# Minibinder variants against a putative pterin-4-alpha-carbinolamine dehydratase

The starting design was a helical minibinder of 84 residues, modelled against a putative pterin-4-alpha-carbinolamine dehydratase from Hyphomicrobiales.

Target: MFRGIFRTYGSPGKRVNLKPSPGSIESQFVKETNMSERLSREARSAAVNELSGWSEVAGREAIARTFTFRDFNEAFGFMARVALVAEKSDHHPEWRNVYRTVEVVLATHDAGGVTERDIKLAEAMNAIARQFGVI

Starting design: GKSLAEKVLDIVYEFFKEDSMYELYQGARNYFYYLLEEKGMSEEEAAEKLIEDMDKALPGLDDDFEELIEELREVLEEYRKEKS

In silico complex, binder last:
Amino acid sequence: MFRGIFRTYGSPGKRVNLKPSPGSIESQFVKETNMSERLSREARSAAVNELSGWSEVAGREAIARTFTFRDFNEAFGFMARVALVAEKSDHHPEWRNVYRTVEVVLATHDAGGVTERDIKLAEAMNAIARQFGVI
Amino acid sequence: GKSLAEKVLDIVYEFFKEDSMYELYQGARNYFYYLLEEKGMSEEEAAEKLIEDMDKALPGLDDDFEELIEELREVLEEYRKEKS
């Protein structure tokens, strides 16, 4: 059974409606962007150069960053806020939390590489992390 | 009967089991076992600490998250009544 694809939180046929509070920083990033084609190598490199802390993944067309927070509650709060953006934009990170760290990889699987959706989610993650003092 | 730890983690799992939310469950589970095993807390102490730290993440988040915290606190309260 595919996890999450055919299921909603709670009752069959009903999805959990996770929405950020109006006026929150998360709300600024939930607007859908047009689906973009895979970025050229040059466009991807330029975009990554503007993304503090992000780098291209060796051997894979993807971008990555590891976030380190002061403690578990900050890492958890970061992930919860990013998850609201991810659910609303229907674009989800490959990520792993261990205590106060969150390792993130972004790519657009159906495009076969990195798209503007990945860049926008990375920007959202950086903006949310700044609320916890993580530059 | 389930232990307190099992009840807590089952609730967290059921809330976060979809897509990118699943890592919230795994992160919480890993932290809970860290509190138990590395910090030497009882199940009651670890559950209270986990709930408190998750609750600190609430401001500006979805109402469903507040309901999660309430459910976890009810489980802990019920455990304490049965223990006494």

The binder's Phe16, Leu24, Met54 and Ala57 gathered around Phe76 on a target helix. Binder Ser20 and Glu23 reached the target's His92 and its Trp95–Asn97 strand, while the loop after binder helix 3 lay against target Arg81.

All structures and binding verdicts here were computed rather than measured. Each variant was compared with the template, the best design up to that point.

## 1. Asp62

Alanine in place of Asp62 gave a far poorer predicted binder, with no reliable pose. The loop aspartate had rested on target Leu18 and hydrogen-bonded to the backbone of target Lys19. Alanine's methyl cannot make that bond, which may have anchored the loop.

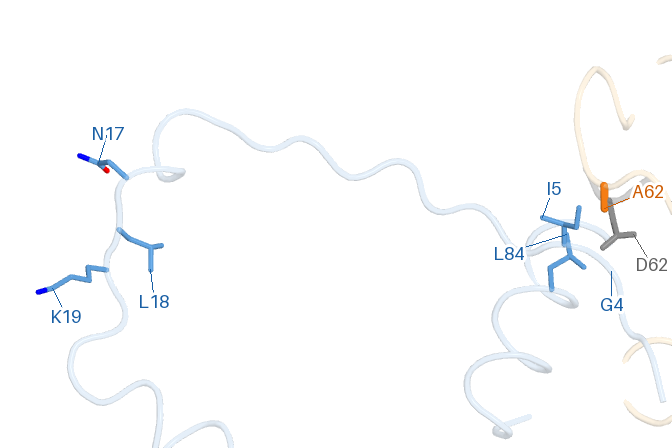
Alanine in place of Asp62 near target Leu18 and Lys19, with the old side chain gray, the new one orange and target residues blue. Each close-up shows one of several predicted models, with close polar atoms joined by dashes; the discussion ignores those that don't recur across predictions.

## 2. Ser20

With proline in place of Ser20, predicted affinity was higher, and this variant became the template. Serine had hydrogen-bonded to target His92 and, through the backbone, Trp95. Proline gave up those bonds but nestled against target Ala83, Ala86, Glu87 and His92. Its ring probably filled this patch better and stiffened the loop.

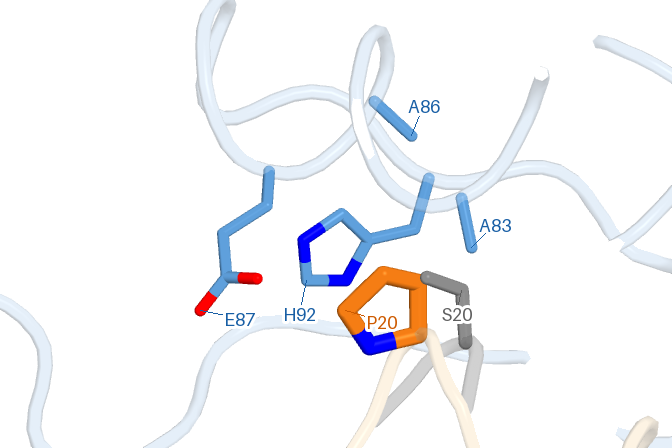
Proline in place of Ser20, with target Ala83, Ala86, Glu87 and His92.

## 3. Asp19 and Phe65

Glutamate in place of Asp19 and tyrosine in place of Phe65 underperformed in silico. Position 19 left target Tyr9 and grazed the like-charged Glu87, while the tyrosine reached target Phe76. The binder shifted, and its Glu23 lost contact with target Arg96 and Asn97, perhaps outweighing the new packing.

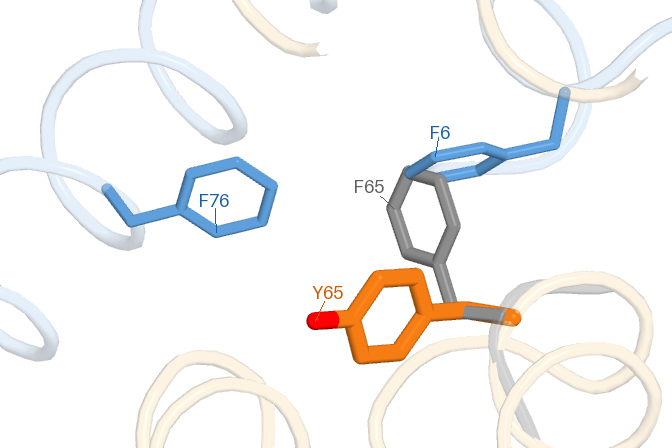
Tyrosine in place of Phe65, with target Phe6 and Phe76.

## 4. Leu61 and Asp64

Valine in place of Leu61, with alanine in place of Asp64, outperformed the template in silico and replaced it. Leucine had leaned on target Arg81; in the shifted pose, the shorter valine also met Ala80 and Leu84. The alanine only brushed target Arg7, and binder Phe15 gained packing and a backbone hydrogen bond with target Tyr9. Valine's fit is a plausible cause, though neither swap was tested alone.

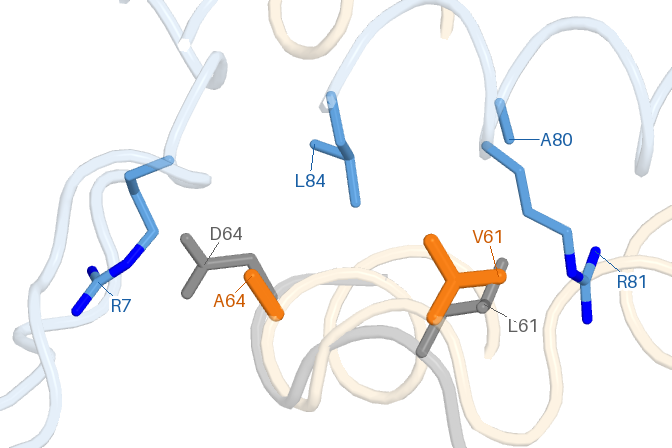
Valine in place of Leu61 and alanine in place of Asp64, with target Arg7, Ala80, Arg81 and Leu84.

## 5. Glu14, Asp53 and Met54

A variant with lysine in place of Glu14, serine in place of Asp53 and valine in place of Met54 was much less likely to bind, by the model. Position 14 lost its faint contact with target Thr8 and Tyr9. Serine met target Phe72 and hydrogen-bonded to Asn73, and valine still touched Phe76. However, the binder moved, separating its Phe15 from target Tyr9 and its Leu50 from target Phe72. No single swap can be blamed.

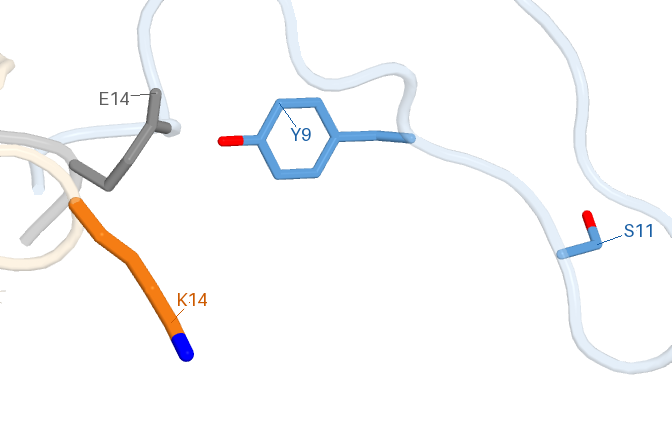
Lysine in place of Glu14, with target Tyr9 and Ser11.

## 6. Pro20 and Glu67

Alanine in place of Pro20 and isoleucine in place of Glu67 lowered predicted affinity. Alanine kept only target His92 among proline's partners. Isoleucine found target Tyr9, but binder Phe15 lost its backbone bond to that residue. The extra hydrophobic contact apparently did not make up for these losses.

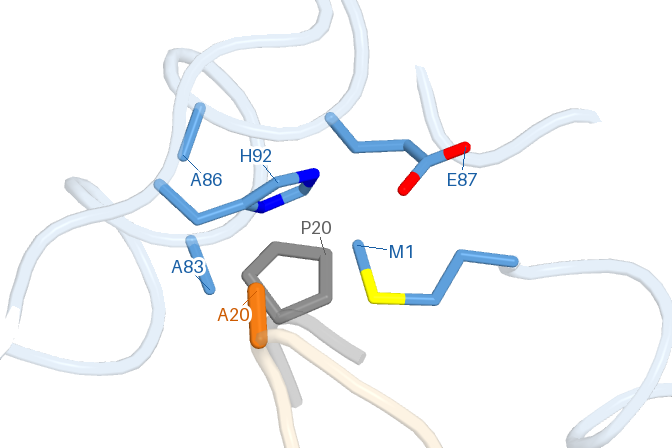
Alanine in place of Pro20, with target Ala83, Ala86, Glu87 and His92.

## 7. Lys17 and Val61

Leucine in place of Lys17 and alanine in place of Val61 made a much poorer predicted binder. Lysine had only skimmed target Thr8, and leucine made no lasting contact. Alanine lost valine's hold on target Ala80, Arg81 and Leu84, and binder Pro59 lost its backbone bond to target Arg81 as the pose moved. A methyl was probably too small here.

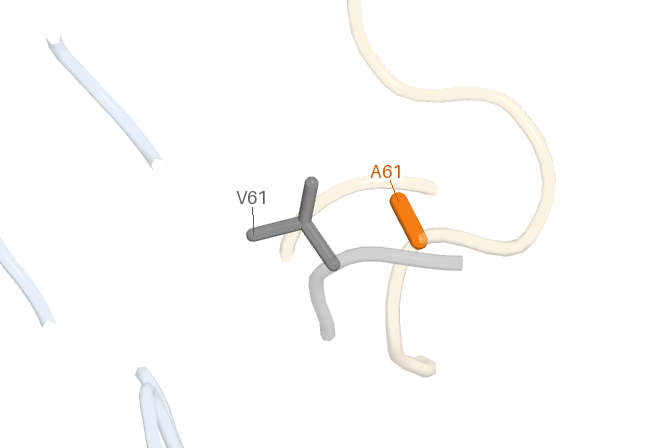
Alanine in place of Val61, with no target residue near enough to draw.

## 8. Leu50 and Lys56

Valine in place of Leu50 and leucine in place of Lys56 left predicted affinity essentially unchanged, so the template stayed. Valine fell short of target Phe72, while leucine lay against target Asn73 as lysine had. Both helix 3 positions seemed tolerant, although new contacts elsewhere may have offset a loss.

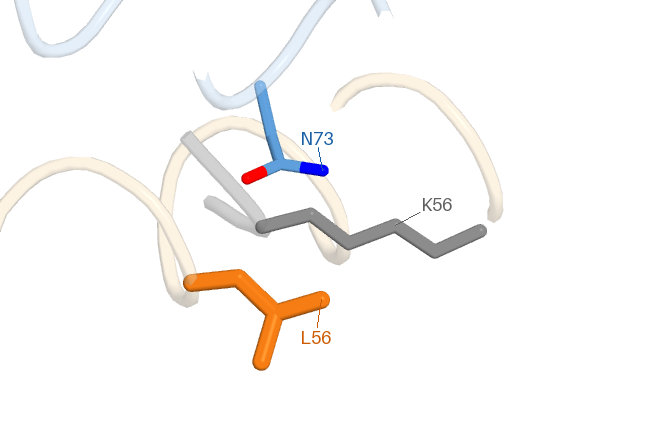
Leucine in place of Lys56, with target Asn73.

## 9. Glu23, Leu24 and Gly27

Serine in place of Glu23, phenylalanine in place of Leu24 and aspartate in place of Gly27 underperformed badly in silico, yielding no dependable pose. Glutamate had lain along target Trp95 and Arg96 and bonded to the Asn97 backbone, a long reach for serine. Leucine had fitted against target Phe76, Met79 and Ala80, where a ring might crowd. Aspartate added bulk and charge near target Phe72. Any of these could have mattered.

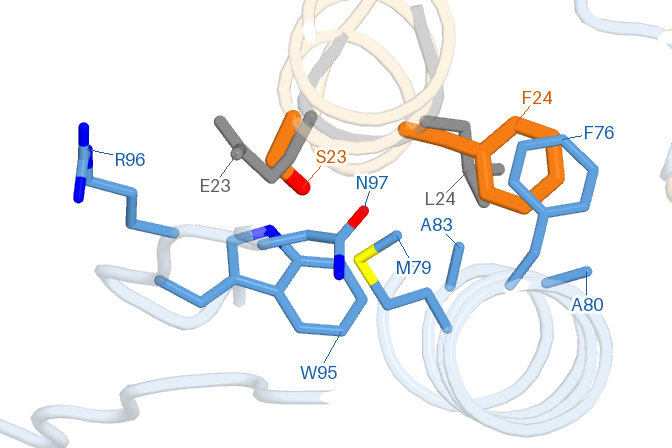
Phenylalanine in place of Leu24 and serine in place of Glu23, laid onto the template's pose, with target Phe76, Met79, Ala80 and Trp95–Asn97.

## 10. Leu24 and Val61

Predicted affinity was far lower with isoleucine in place of both Leu24 and Val61. Both positions lost target Ala80, with position 24 reaching target Trp95 instead. Binder Pro20 also slid off target Ala86 and Glu87. Since both swaps preserved hydrophobicity, side-chain shape appeared to matter around the target's Ala80.

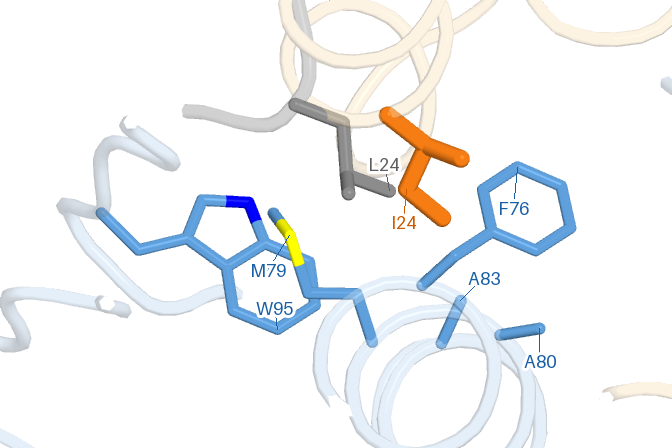
Isoleucine in place of Leu24, with target Phe76, Met79, Ala80 and Trp95.

## 11. Ala57

Arginine in place of Ala57 made binding far less likely, by the model. Arginine formed a salt bridge with target Glu74 and a hydrogen bond to Asn73, but approached the positive Arg70. Alanine's contact with target Phe76 and backbone bond to Arg81 disappeared as the binder shifted. A small residue probably let helix 3 sit close.

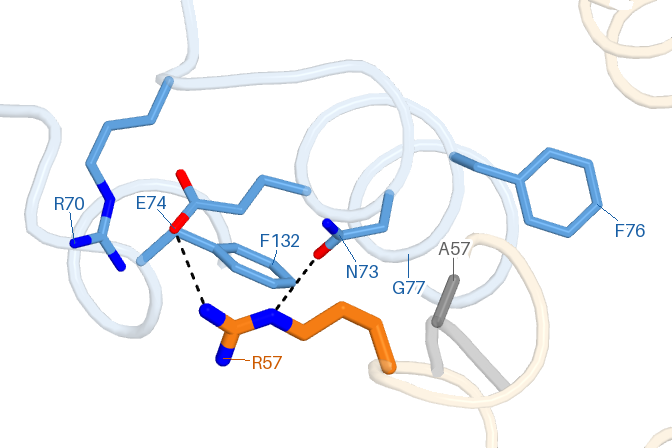
Arginine in place of Ala57, with target Arg70, Asn73, Glu74 and Phe76.

## 12. Lys17, Asp19 and Ala64

Serine in place of Lys17, leucine in place of Asp19 and glutamate in place of Ala64 produced a far poorer predicted binder. These positions had marginal contacts at most, before and after, which do not explain the drop. The pose did shift, parting binder Phe15 from target Tyr9 and binder Pro20 from target Ala86.

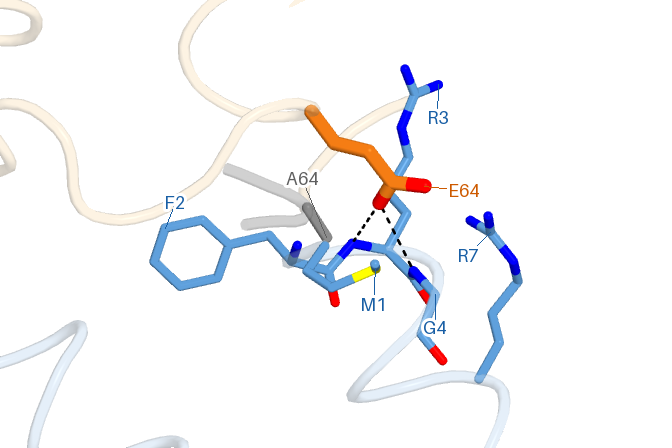
Glutamate in place of Ala64, with target Met1, Phe2, Arg3 and Arg7.

## 13. Asp53

Glutamate in place of Asp53 performed about the same in silico and was not kept. Aspartate had grazed target Phe72 and Asn73; the longer chain packed against both and hydrogen-bonded to Asn73. It also neared the target's negative Asp71, which may have cancelled the gain.

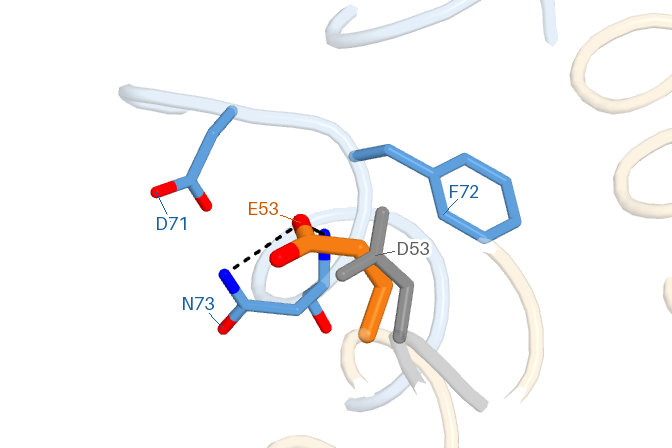
Glutamate in place of Asp53, with target Asp71, Phe72 and Asn73.

## 14. Glu23 and Ala57

With tryptophan in place of Glu23 and glutamine in place of Ala57, predicted affinity fell sharply. Tryptophan touched target Arg7 and Trp95, but glutamate's links to Arg96 and Asn97 were gone. Glutamine hydrogen-bonded to target Asn73 and reached Gly77 and Phe132, yet left Phe76. As with arginine, a longer residue at 57 accompanied a displaced pose, though the tryptophan may share the blame.

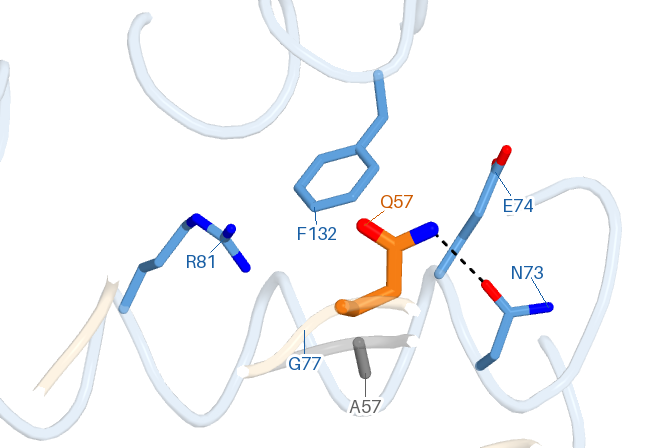
Glutamine in place of Ala57, with target Asn73, Gly77, Arg81 and Phe132.

## 15. Met21, Phe32 and Tyr34

Phenylalanine in place of Met21, valine in place of Phe32 and methionine in place of Tyr34 gave a better predicted binder, which became the template. Position 21 extended its contact from target Ala83 to Leu84 and Glu87. Position 34 newly reached target Tyr99, while 32 stayed off the interface. Broader nonpolar packing probably helped, though the swaps' shares are unknown.

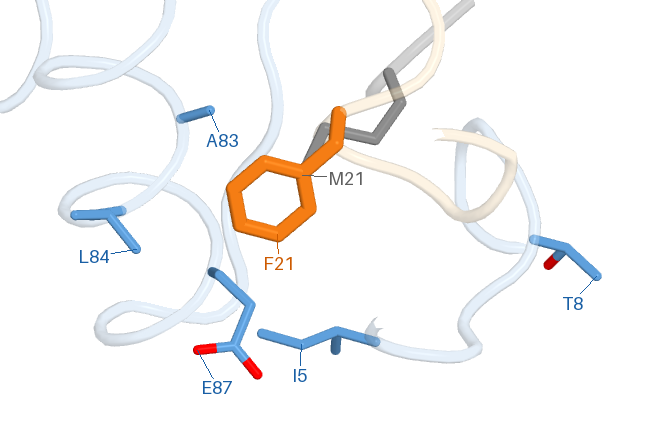
Phenylalanine in place of Met21, with target Ala83, Leu84 and Glu87.

## 16. Glu14, Asp19 and Pro20

Serine in place of Glu14, glutamine in place of Asp19 and leucine in place of Pro20 underperformed by a wide margin in silico. Neither serine nor glutamine held a steady contact. Leucine, like alanine earlier, retained only target His92, and binder Glu23 slipped off target Arg96 and Asn97. This suggested that proline's shape mattered more than hydrophobicity alone.

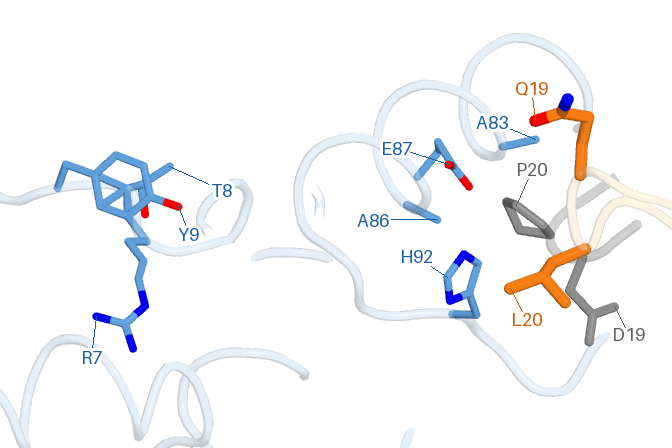
Leucine in place of Pro20 and glutamine in place of Asp19, with target Tyr9, Ala83, Ala86, Glu87 and His92.

## The final design and what the target favored

The best design came from variant 15 and carried Pro20, Phe21, Val32, Met34, Val61 and Ala64. It was a far better predicted binder than the start, with a confidently modelled interface.

Final design: GKSLAEKVLDIVYEFFKEDPFYELYQGARNYVYMLLEEKGMSEEEAAEKLIEDMDKALPGVDDAFEELIEELREVLEEYRKEKS

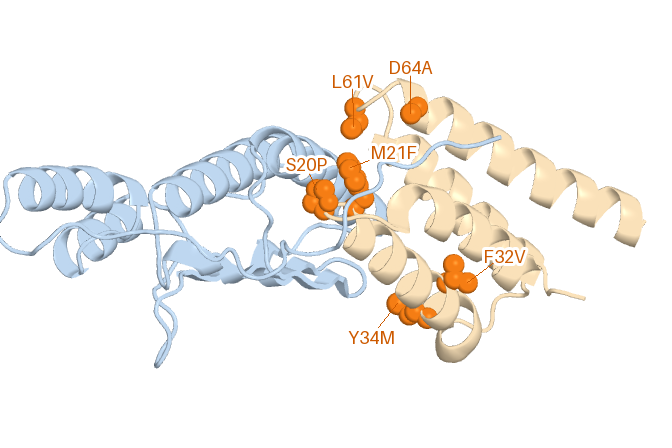
The final complex, with the target pale blue, the binder pale orange and side chains that differ from the start as orange spheres.

The predictions favored close nonpolar packing along the target helix from Phe72 to Glu87. On the binder, that meant Phe16, Leu24, Met54 and a small Ala57 around target Phe76, with valine at 61 against target Ala80, Arg81 and Leu84. Proline at 20 and phenylalanine at 21 covered the helix's far end, while binder Tyr31 and Met34 met target Tyr99.

They also favored keeping binder Glu23, which bonded to the target's strand, and Asp62, whose replacement was costly in the starting design. Binder positions 50, 53 and 56 tolerated some change. The swaps to avoid, by the model, were long side chains at 57 and, on evidence from combined swaps, replacements for Pro20, Leu24 or Val61. New hydrogen bonds or salt bridges did not pay when the central packing was displaced.